# Shaping an antibody Fv around the tail of ThiS

How does an antibody grip a site that is partly exposed β-strand and partly a glycine-tipped tail? The bacterial thiamine biosynthesis protein ThiS offers small aliphatic side chains, scattered charges and bare backbone, so a binder must cover nonpolar surface without stranding the polar groups beside it. All structures and binding outcomes here are computed, not measured.

Target: MISVNGKNLEPDNYALTAVMAVGGIDPGARGIAVALNDTVVPRGRWADTILSPGDRVEIVKVLQGG

Starting Fv: VH: QVQLVQSGAEVKKPGSSVKVSCKASGGSLRRALVSWVRQAPGQGLEWMGWIFQAFELINYAQKFQGRVIITADESSNTAYMELNSLKSEDTAVYYCAKGKDIDFGSGDWIVDGAFEIWGQGTMVTVSS VL: DIVLTQTPLSLPVSLGDQASISCRSSQSLLDSDGNTYLHWYLQKPGQSPKLLIYKVSNRASGVPDRFSGSGSGTDFTLKISRVEAEDLGVYFCSQVTEDSPLTFGAGTKLELK

Structure prediction before any mutation:
Amino acid sequence: MISVNGKNLEPDNYALTAVMAVGGIDPGARGIAVALNDTVVPRGRWADTILSPGDRVEIVKVLQGG
Amino acid sequence: QVQLVQSGAEVKKPGSSVKVSCKASGGSLRRALVSWVRQAPGQGLEWMGWIFQAFELINYAQKFQGRVIITADESSNTAYMELNSLKSEDTAVYYCAKGKDIDFGSGDWIVDGAFEIWGQGTMVTVSS
Amino acid sequence: DIVLTQTPLSLPVSLGDQASISCRSSQSLLDSDGNTYLHWYLQKPGQSPKLLIYKVSNRASGVPDRFSGSGSGTDFTLKISRVEAEDLGVYFCSQVTEDSPLTFGAGTKLELK
Repeated sequence: MISVNGKNLEPDNYALTAVMAVGGIDPGARGIAVALNDTVVPRGRWADTILSPGDRVEIVKVLQGG
Repeated sequence: QVQLVQSGAEVKKPGSSVKVSCKASGGSLRRALVSWVRQAPGQGLEWMGWIFQAFELINYAQKFQGRVIITADESSNTAYMELNSLKSEDTAVYYCAKGKDIDFGSGDWIVDGAFEIWGQGTMVTVSS
Repeated sequence: DIVLTQTPLSLPVSLGDQASISCRSSQSLLDSDGNTYLHWYLQKPGQSPKLLIYKVSNRASGVPDRFSGSGSGTDFTLKISRVEAEDLGVYFCSQVTEDSPLTFGAGTKLELK
């Protein structure tokens, strides 16, 4: 059981990018920022981040402009 | 209700720098954009940049890139804007403005760039 | 940068009139997520700006229902159904997109005839 934006999930795949995709969030999309247990996960670390049961993931879309 | 209180008016010489503070009460700045917007006398609004502390994000308008530094101190609940190499054209009222807090319980995960709370403004006058 | 063109620049009214203010963007503001991040502010004389409308048509907290926003793509309108004295001031539109810095329109001054 993990939490994404306050919503509980039982993922088949605990990779961060897989959990994002199940949540309908494209890991390749622009303007996305991720925090794991209140710590920012830089985009360069998404692909090799594996979640554990009890983890809290917060995902935001920020329109940053050019 | 969140309130933003800015530091007092400043008179500066060309070539110097100014650092304006924006202290929040009644709520944290951490989970919202804090933007800096200026208004020259008799003119419209000009966005300078924003900081989003919770996600360690900062974005500057290209016009100010290299001259502006936006920071925040979570422990004092205060955001700062420093503008360097001041020119007479920088004479303006400088506002800090706060967006809505991110609320995942309501499904509100998009930072929409609307600023619902504004500081009172800080007049910065640049003259020789 | 996306330019927001407001018309008119000055709008003389009598109290009780309907007022309509236009904001036109240099390119579509429709985001890939289906939303449009076009906002309206009022700045009363001597005061800070105040949010009126966010995301085209949503009234901010405490904003009377005589204010309404509409539009899509490049054309947006703010309407005031019955102008009151407290509505006088300068109205600004603003936009946020993925590919442009946040920009404001030049403002429309709502003033008594």

Numbering runs sequentially along each chain, not by an antibody scheme. Each candidate is built on, and compared with, the best design so far, called the reference.

## Candidate 1

With heavy-chain Glu56→Leu and Val111→Ala, the variant is predicted to perform worse than the reference, here the starting Fv. Leu56 still meets target Val40, and Ala111 keeps both the backbone hydrogen bond to target Lys61 and the contact with Val62. Heavy-chain Phe104, however, leaves target Val60. Looser packing is plausible, though the substituted residues' own contacts explain little.

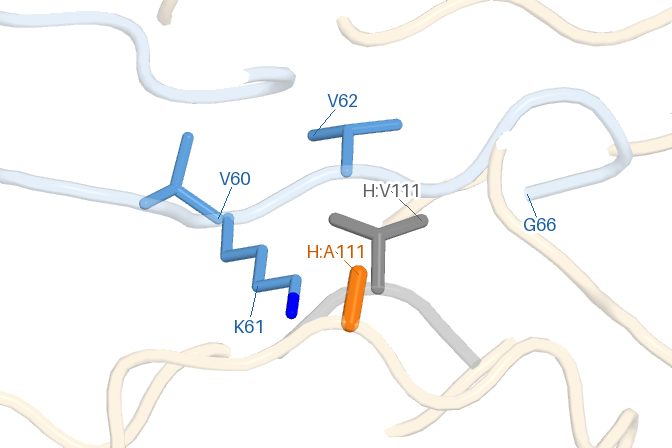
Heavy-chain Val111→Ala beside target Val60, Lys61, Val62 and Gly66, with the old side chain gray, the new one orange and target residues blue. The close-ups each come from a single predicted structure, whose polar contacts are dashed; only those that persist from model to model count as bonds in the text.

## Candidate 2

After heavy-chain Glu56→Ser and light-chain Asp31→Asn, predicted binding is worse than that of the reference. The short serine hardly reaches target Val40. Asparagine keeps aspartate's shape but not its charge, and the salt bridge to target Lys61 disappears. Either loss could be responsible.

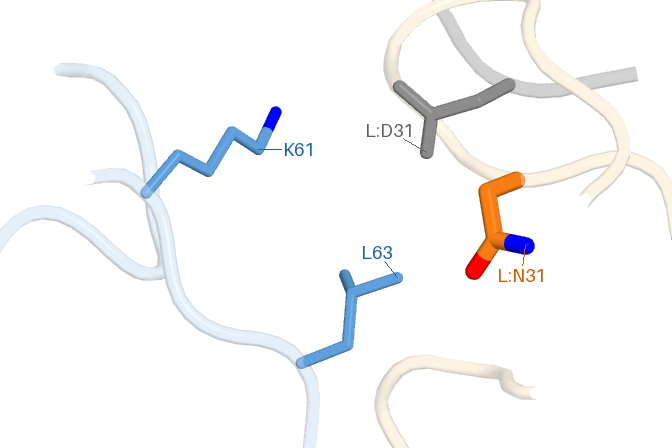
Light-chain Asp31→Asn with target Lys61 and Leu63.

## Candidate 3

Together, heavy-chain Ile102→Lys and light-chain Tyr37→Phe are a roughly neutral change for modelled binding. Phe37 rests against target Leu63 as the tyrosine did, suggesting the ring matters more than the hydroxyl. Lys102 gives up target Val60, and light-chain Asp31 loses its salt bridge, but new heavy-chain contacts with target Gly65 and Gly66 may compensate. The reference stays.

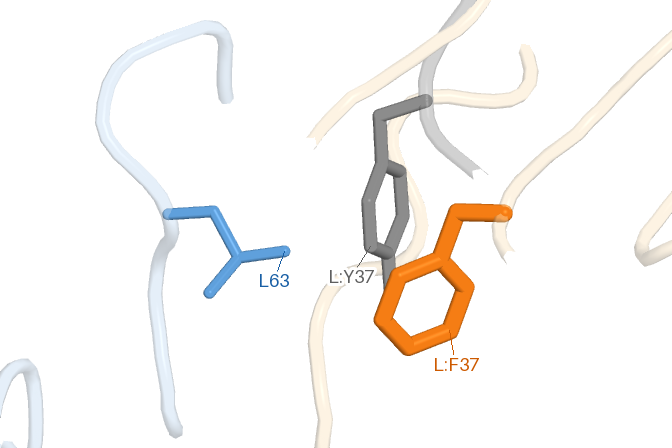
Light-chain Tyr37→Phe with target Leu63.

## Candidate 4

Heavy-chain Glu56→Met with light-chain Glu98→Thr keeps predicted affinity near baseline. Methionine preserves the contact with target Val40. Thr98 trades a salt bridge with target Lys61 for a hydrogen bond, and its backbone now bonds to target Gly65 and Gly66. The exchange appears about even, and neither substitution is kept.

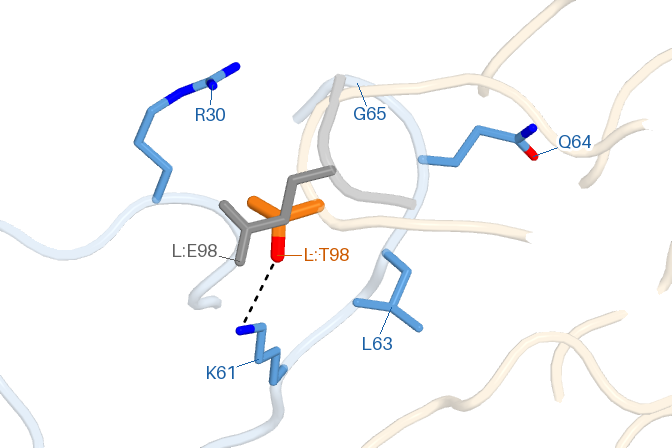
Light-chain Glu98→Thr with target Arg30, Lys61, Leu63, Gln64 and Gly65.

## Candidate 5

Heavy-chain Phe52→Ser and Asn59→Arg, placed in the reference, shift computed binding sharply for the worse. The phenylalanine lay against target Val62, whereas serine finds no stable partner. Arg59 bonds to the target backbone at Gly65, where asparagine used Gln64. Since that polar contact merely moves, the missing ring is the likelier cause.

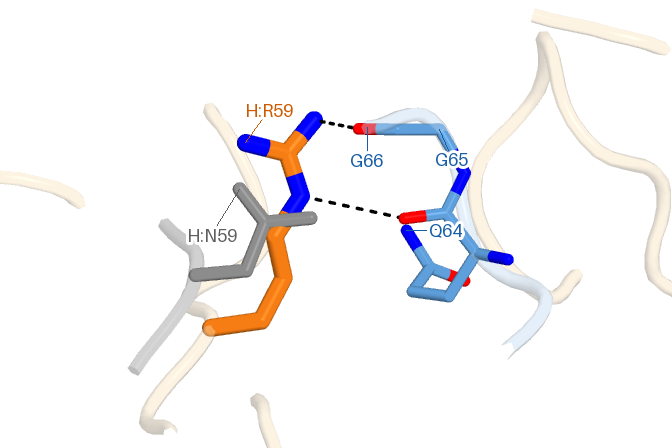
Heavy-chain Asn59→Arg with target Gln64, Gly65 and Gly66.

## Candidate 6

The variant carrying heavy-chain Phe55→Gln and light-chain Asp31→Glu performs far worse in prediction. Phe55 spread across target Ala33, Val34, Ala35, Glu58 and Val60. Glutamine keeps Ala33 and Val60 and bonds to the Val34 backbone, but covers less of the strands. Glu31 loses the salt bridge to target Lys61 despite retaining its charge, so side-chain length seems to matter too.

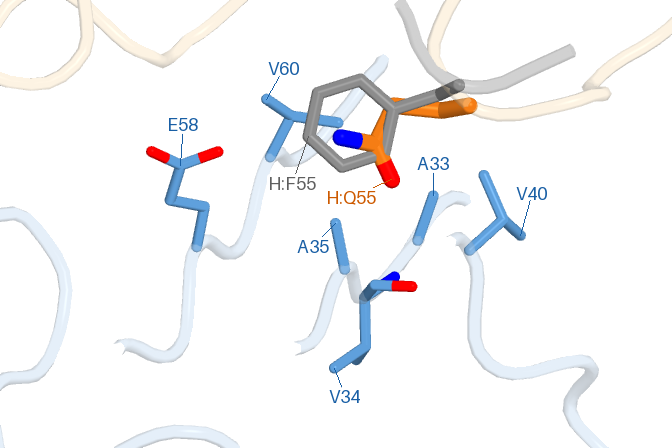
Heavy-chain Phe55→Gln with target Ala33, Val34, Ala35, Val40, Glu58 and Val60.

## Candidate 7

Following heavy-chain Leu57→Phe and light-chain Asp99→Tyr, expected binding is far worse. Phe57 reaches target Val62, which leucine only grazed, but heavy-chain Trp50 loses that same valine. Tyr99 forfeits the salt bridge to target Arg30, and neighboring light-chain Glu98 loses its own to target Lys61. The added rings apparently cost more than they contribute.

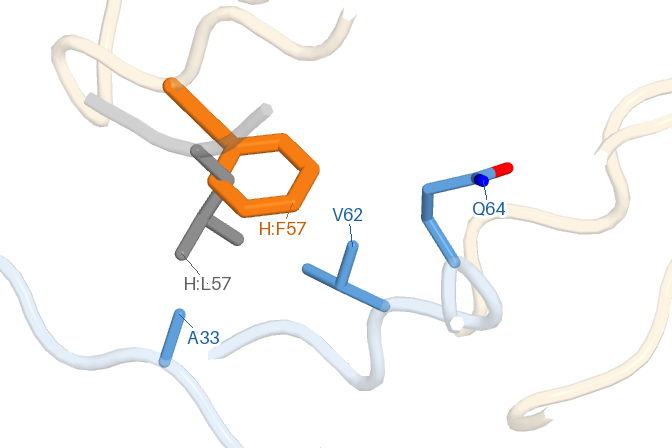
Heavy-chain Leu57→Phe with target Ala33, Val62 and Gln64.

## Candidate 8

Heavy-chain Phe55→Ser with Trp109→Asp is a large setback for predicted binding. Of the phenylalanine's broad footprint, serine retains only target Ala33. Trp109 covered target Ile32, Val60 and Lys61 and paired with the Lys61 backbone, while aspartate makes only glancing contact. Small polar groups probably cannot replace rings on this largely nonpolar face.

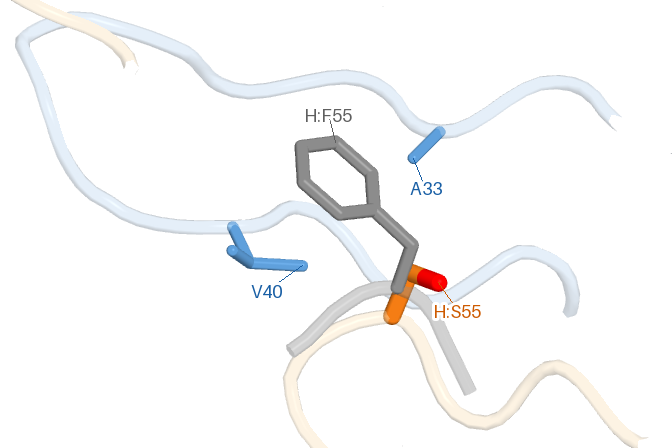
Heavy-chain Phe55→Ser with target Ala33 and Val40, the old binder overlaid on the new pose.

## Candidate 9

Relative to the reference, heavy-chain Phe55→Tyr with Val111→Leu raises predicted affinity. Tyrosine keeps a ring over target Ala33, Ala35 and Val60, reaches Val40 and adds a hydrogen bond to Glu58. Leu111 preserves the backbone bond to target Lys61 while spanning Val60 as well as Val62. Both modestly extend an existing fit, and both are carried forward in the new reference.

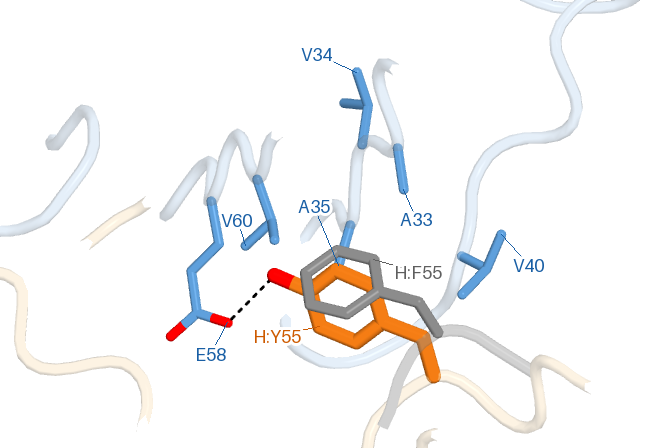
Heavy-chain Phe55→Tyr with target Ala33, Val34, Ala35, Val40, Glu58 and Val60.

## Candidate 10

Heavy-chain Ala54→Leu and Ile110→Thr shift modelled binding strongly in the unfavorable direction. Leu54, like alanine, has no lasting target contact, while Thr110 keeps target Lys61 and adds Leu63. The damage seems indirect: heavy-chain Arg31 loses its salt bridge to target Glu58, Tyr55 moves its hydrogen bond to that residue's backbone, and Leu111 leaves target Val60.

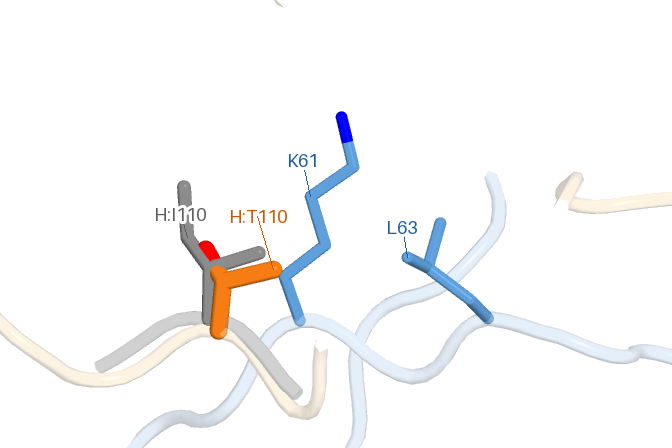
Heavy-chain Ile110→Thr with target Lys61 and Leu63.

## Candidate 11

With heavy-chain Phe104→Lys and Leu111→Val, the variant is predicted to perform about on par with the reference. Lys104 abandons target Asn5, Glu58 and Val60, and Val111 also releases Val60. Heavy-chain Phe52 and Glu56 recover target Val62 and Val40, respectively, which may offset this. The Phe104 ring looks dispensable in this setting, but neither substitution is adopted.

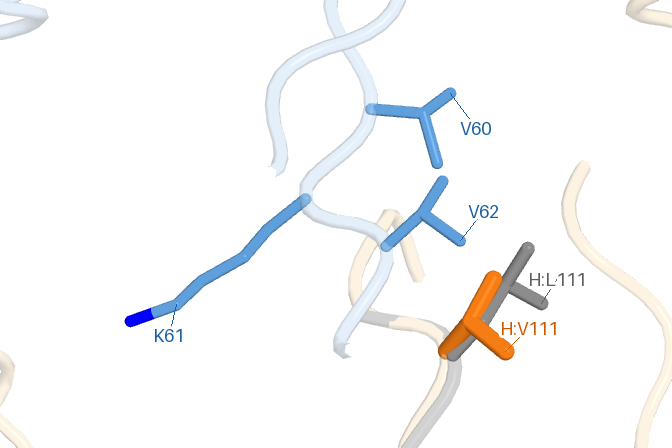
Heavy-chain Leu111→Val with target Val60, Lys61 and Val62.

## Candidate 12

After heavy-chain Leu33→Pro and Ala54→Leu, computed binding is better than that of the reference. Pro33 only brushes target Gly66, but Leu54 now settles against target Ala35 and Asp38. Heavy-chain Arg30 and Arg31 also engage that aspartate, although Tyr55 and Asn59 lose hydrogen bonds. Since Leu54 had no partner in candidate 10, proline's constrained backbone may help position these loops. This becomes the reference.

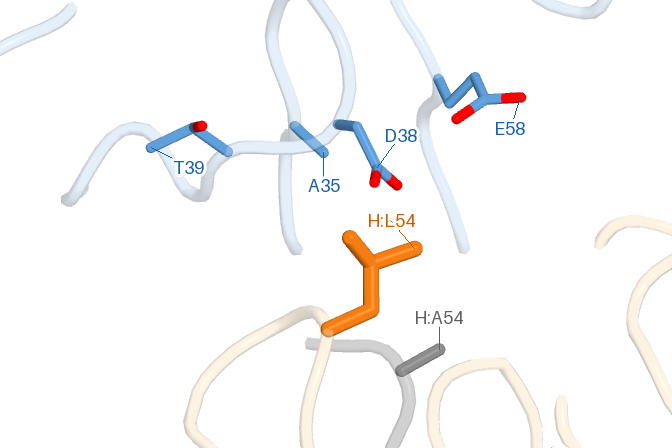
Heavy-chain Ala54→Leu with target Ala35, Asp38, Thr39 and Glu58.

## Candidate 13

Introduced here, heavy-chain Leu57→Ile with Ile110→Thr is an improvement in predicted binding. Ile57 touches target Val62, as leucine does in the reference. Thr110 again adds target Leu63 to Lys61, this time with no contacts lost elsewhere. Given candidate 10, its value probably depends on its surroundings, and isoleucine may share the credit. Both are carried forward.

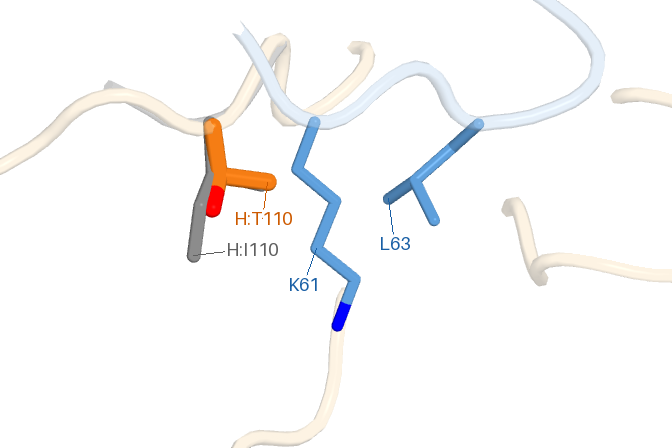
Heavy-chain Ile110→Thr with target Lys61 and Leu63.

## Candidate 14

From this baseline, heavy-chain Leu54→Ala with Leu111→Val lowers expected affinity. Alanine withdraws from target Ala35 and Asp38, valine falls short of target Val60, and heavy-chain Arg30 loses its salt bridge to target Asp38. Because Val111 was tolerated in candidate 11, position 54 is the stronger suspect, though it is not isolated.

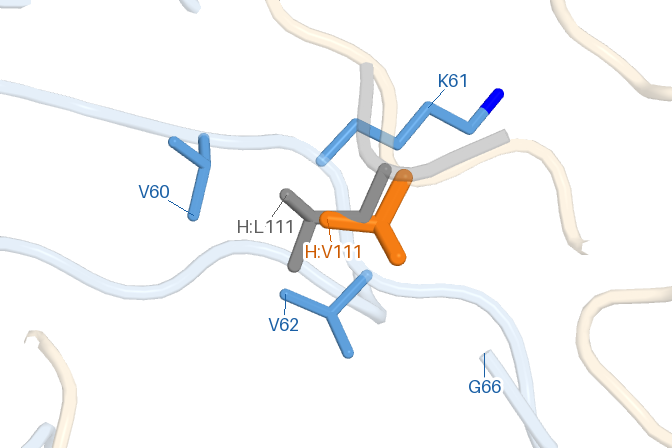
Heavy-chain Leu111→Val with target Val60, Lys61, Val62 and Gly66.

## Candidate 15

Heavy-chain Arg31→Asn and Glu56→Ile move predicted binding far below the reference. Arginine bridged target Asp38 and Glu58, whereas the short, neutral asparagine holds neither, and heavy-chain Arg30 loses its salt bridge too. Ile56 maintains contact with target Val40, so the lost charge pairing is the more convincing explanation.

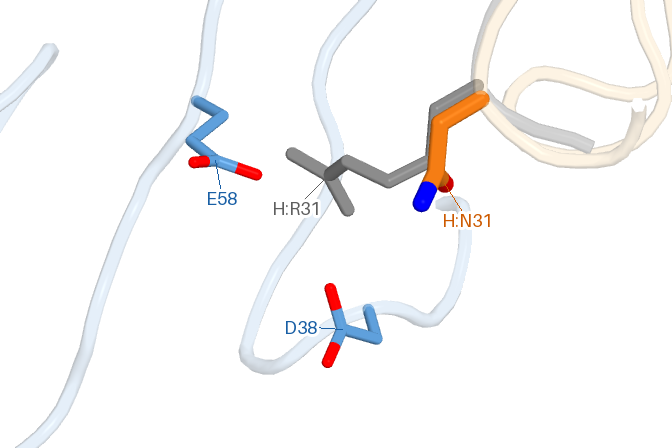
Heavy-chain Arg31→Asn with target Asp38 and Glu58.

## Candidate 16

The heavy-chain Pro33→Leu and Thr110→Tyr variant is predicted to perform far worse. Tyr110 keeps target Lys61 but not Leu63. Leu33 has no settled contact, and both heavy-chain Arg30 and Arg31 release target Asp38. This mirrors candidate 12 and supports a structural role for proline, although the bulky tyrosine may contribute.

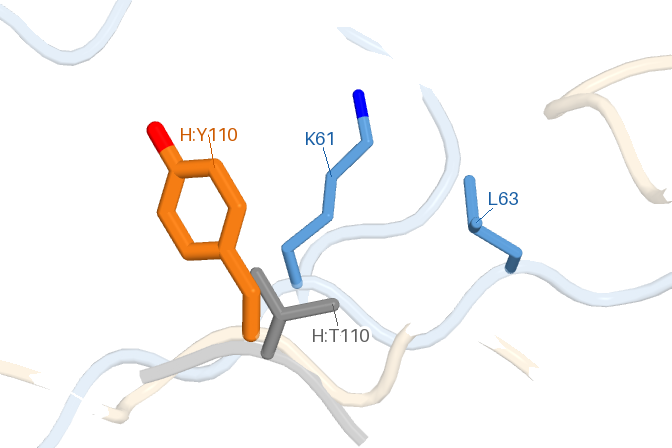
Heavy-chain Thr110→Tyr with target Lys61 and Leu63.

## Candidate 17

With heavy-chain Ser35→Phe and light-chain Leu102→Gly, modelled binding is about level with the reference. Phe35 lies against target Gly66, whereas serine only skimmed Gly65. Gly102 surrenders leucine's contact with target Gly65 and its backbone bond to Gln64, but heavy-chain Trp50 and light-chain Ser100 pick up bonds to Gln64. The tail seems to accept alternative partners, and the reference stands.

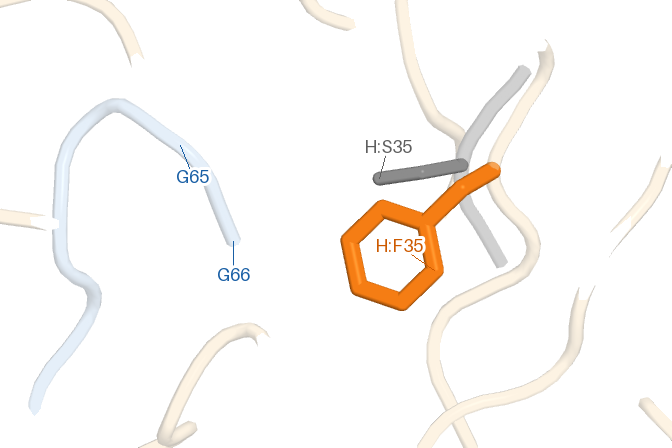
Heavy-chain Ser35→Phe with target Gly65 and Gly66.

## Candidate 18

Heavy-chain Arg30→Lys with light-chain Tyr37→Ser is a setback for predicted binding. Lysine keeps the charge, yet reproduces neither the salt bridge nor the backbone hydrogen bond that arginine's guanidinium-tipped side chain afforded at target Asp38. Ser37, unlike the phenylalanine tried earlier, scarcely reaches target Leu63. New light-chain contacts with target Lys61 apparently do not make up the difference.

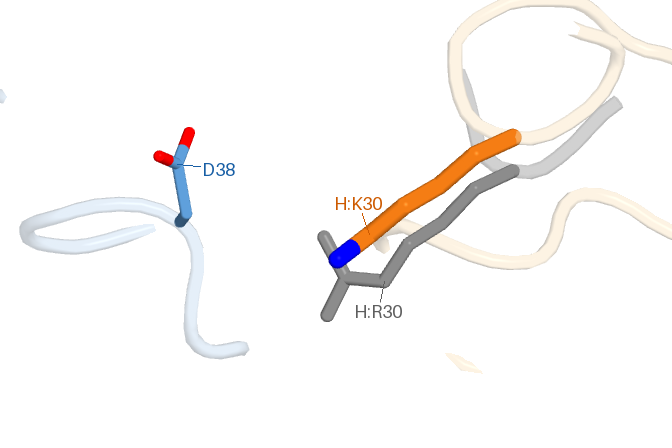
Heavy-chain Arg30→Lys with target Asp38.

## What the ThiS surface asks of a binder

The best design is candidate 13, with a confidently modelled interface and far better predicted binding than the starting Fv. It carries heavy-chain Leu33→Pro, Ala54→Leu, Phe55→Tyr, Leu57→Ile, Ile110→Thr and Val111→Leu.

Final Fv: VH: QVQLVQSGAEVKKPGSSVKVSCKASGGSLRRAPVSWVRQAPGQGLEWMGWIFQLYEIINYAQKFQGRVIITADESSNTAYMELNSLKSEDTAVYYCAKGKDIDFGSGDWTLDGAFEIWGQGTMVTVSS VL: DIVLTQTPLSLPVSLGDQASISCRSSQSLLDSDGNTYLHWYLQKPGQSPKLLIYKVSNRASGVPDRFSGSGSGTDFTLKISRVEAEDLGVYFCSQVTEDSPLTFGAGTKLELK

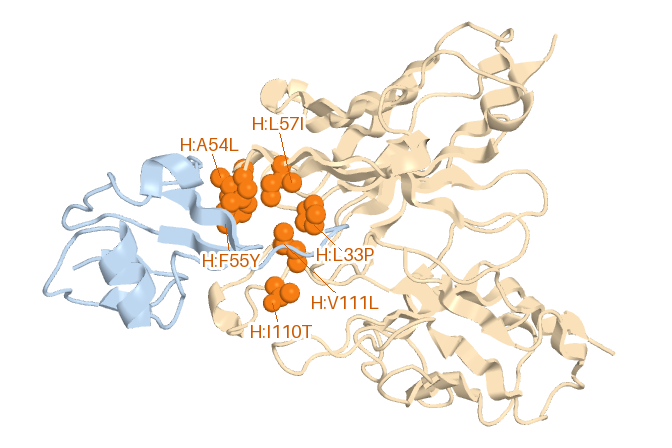
The final complex, with the target pale blue, the binder pale orange and side chains that differ from the start as orange spheres.

Substitutions came in pairs, so individual preferences remain inferences. Over the target's strands, the predictions favor rings at heavy-chain 55 and 109, with aliphatic support from Leu54, Ile57 and Leu111. The backbones of heavy-chain 109 and 111 pair with target Lys61. Target Leu63 suits a ring at light-chain 37 and, in the final setting, threonine at heavy-chain 110. Farther along, the tail is held by backbone hydrogen bonds and heavy-chain Trp47 and Trp50.

Around this core, the predictions favor precisely placed charges: heavy-chain Arg30 and Arg31 facing target Asp38 and Glu58, apparently helped by heavy-chain Pro33, and light-chain acids facing target Lys61 and Arg30. They disfavor small polar replacements for heavy-chain 52, 55 or 109, and new rings at heavy-chain 57 or 110 or light-chain 99. Even charge-preserving swaps deserve caution, because a side chain with the matching charge can still miss its partner.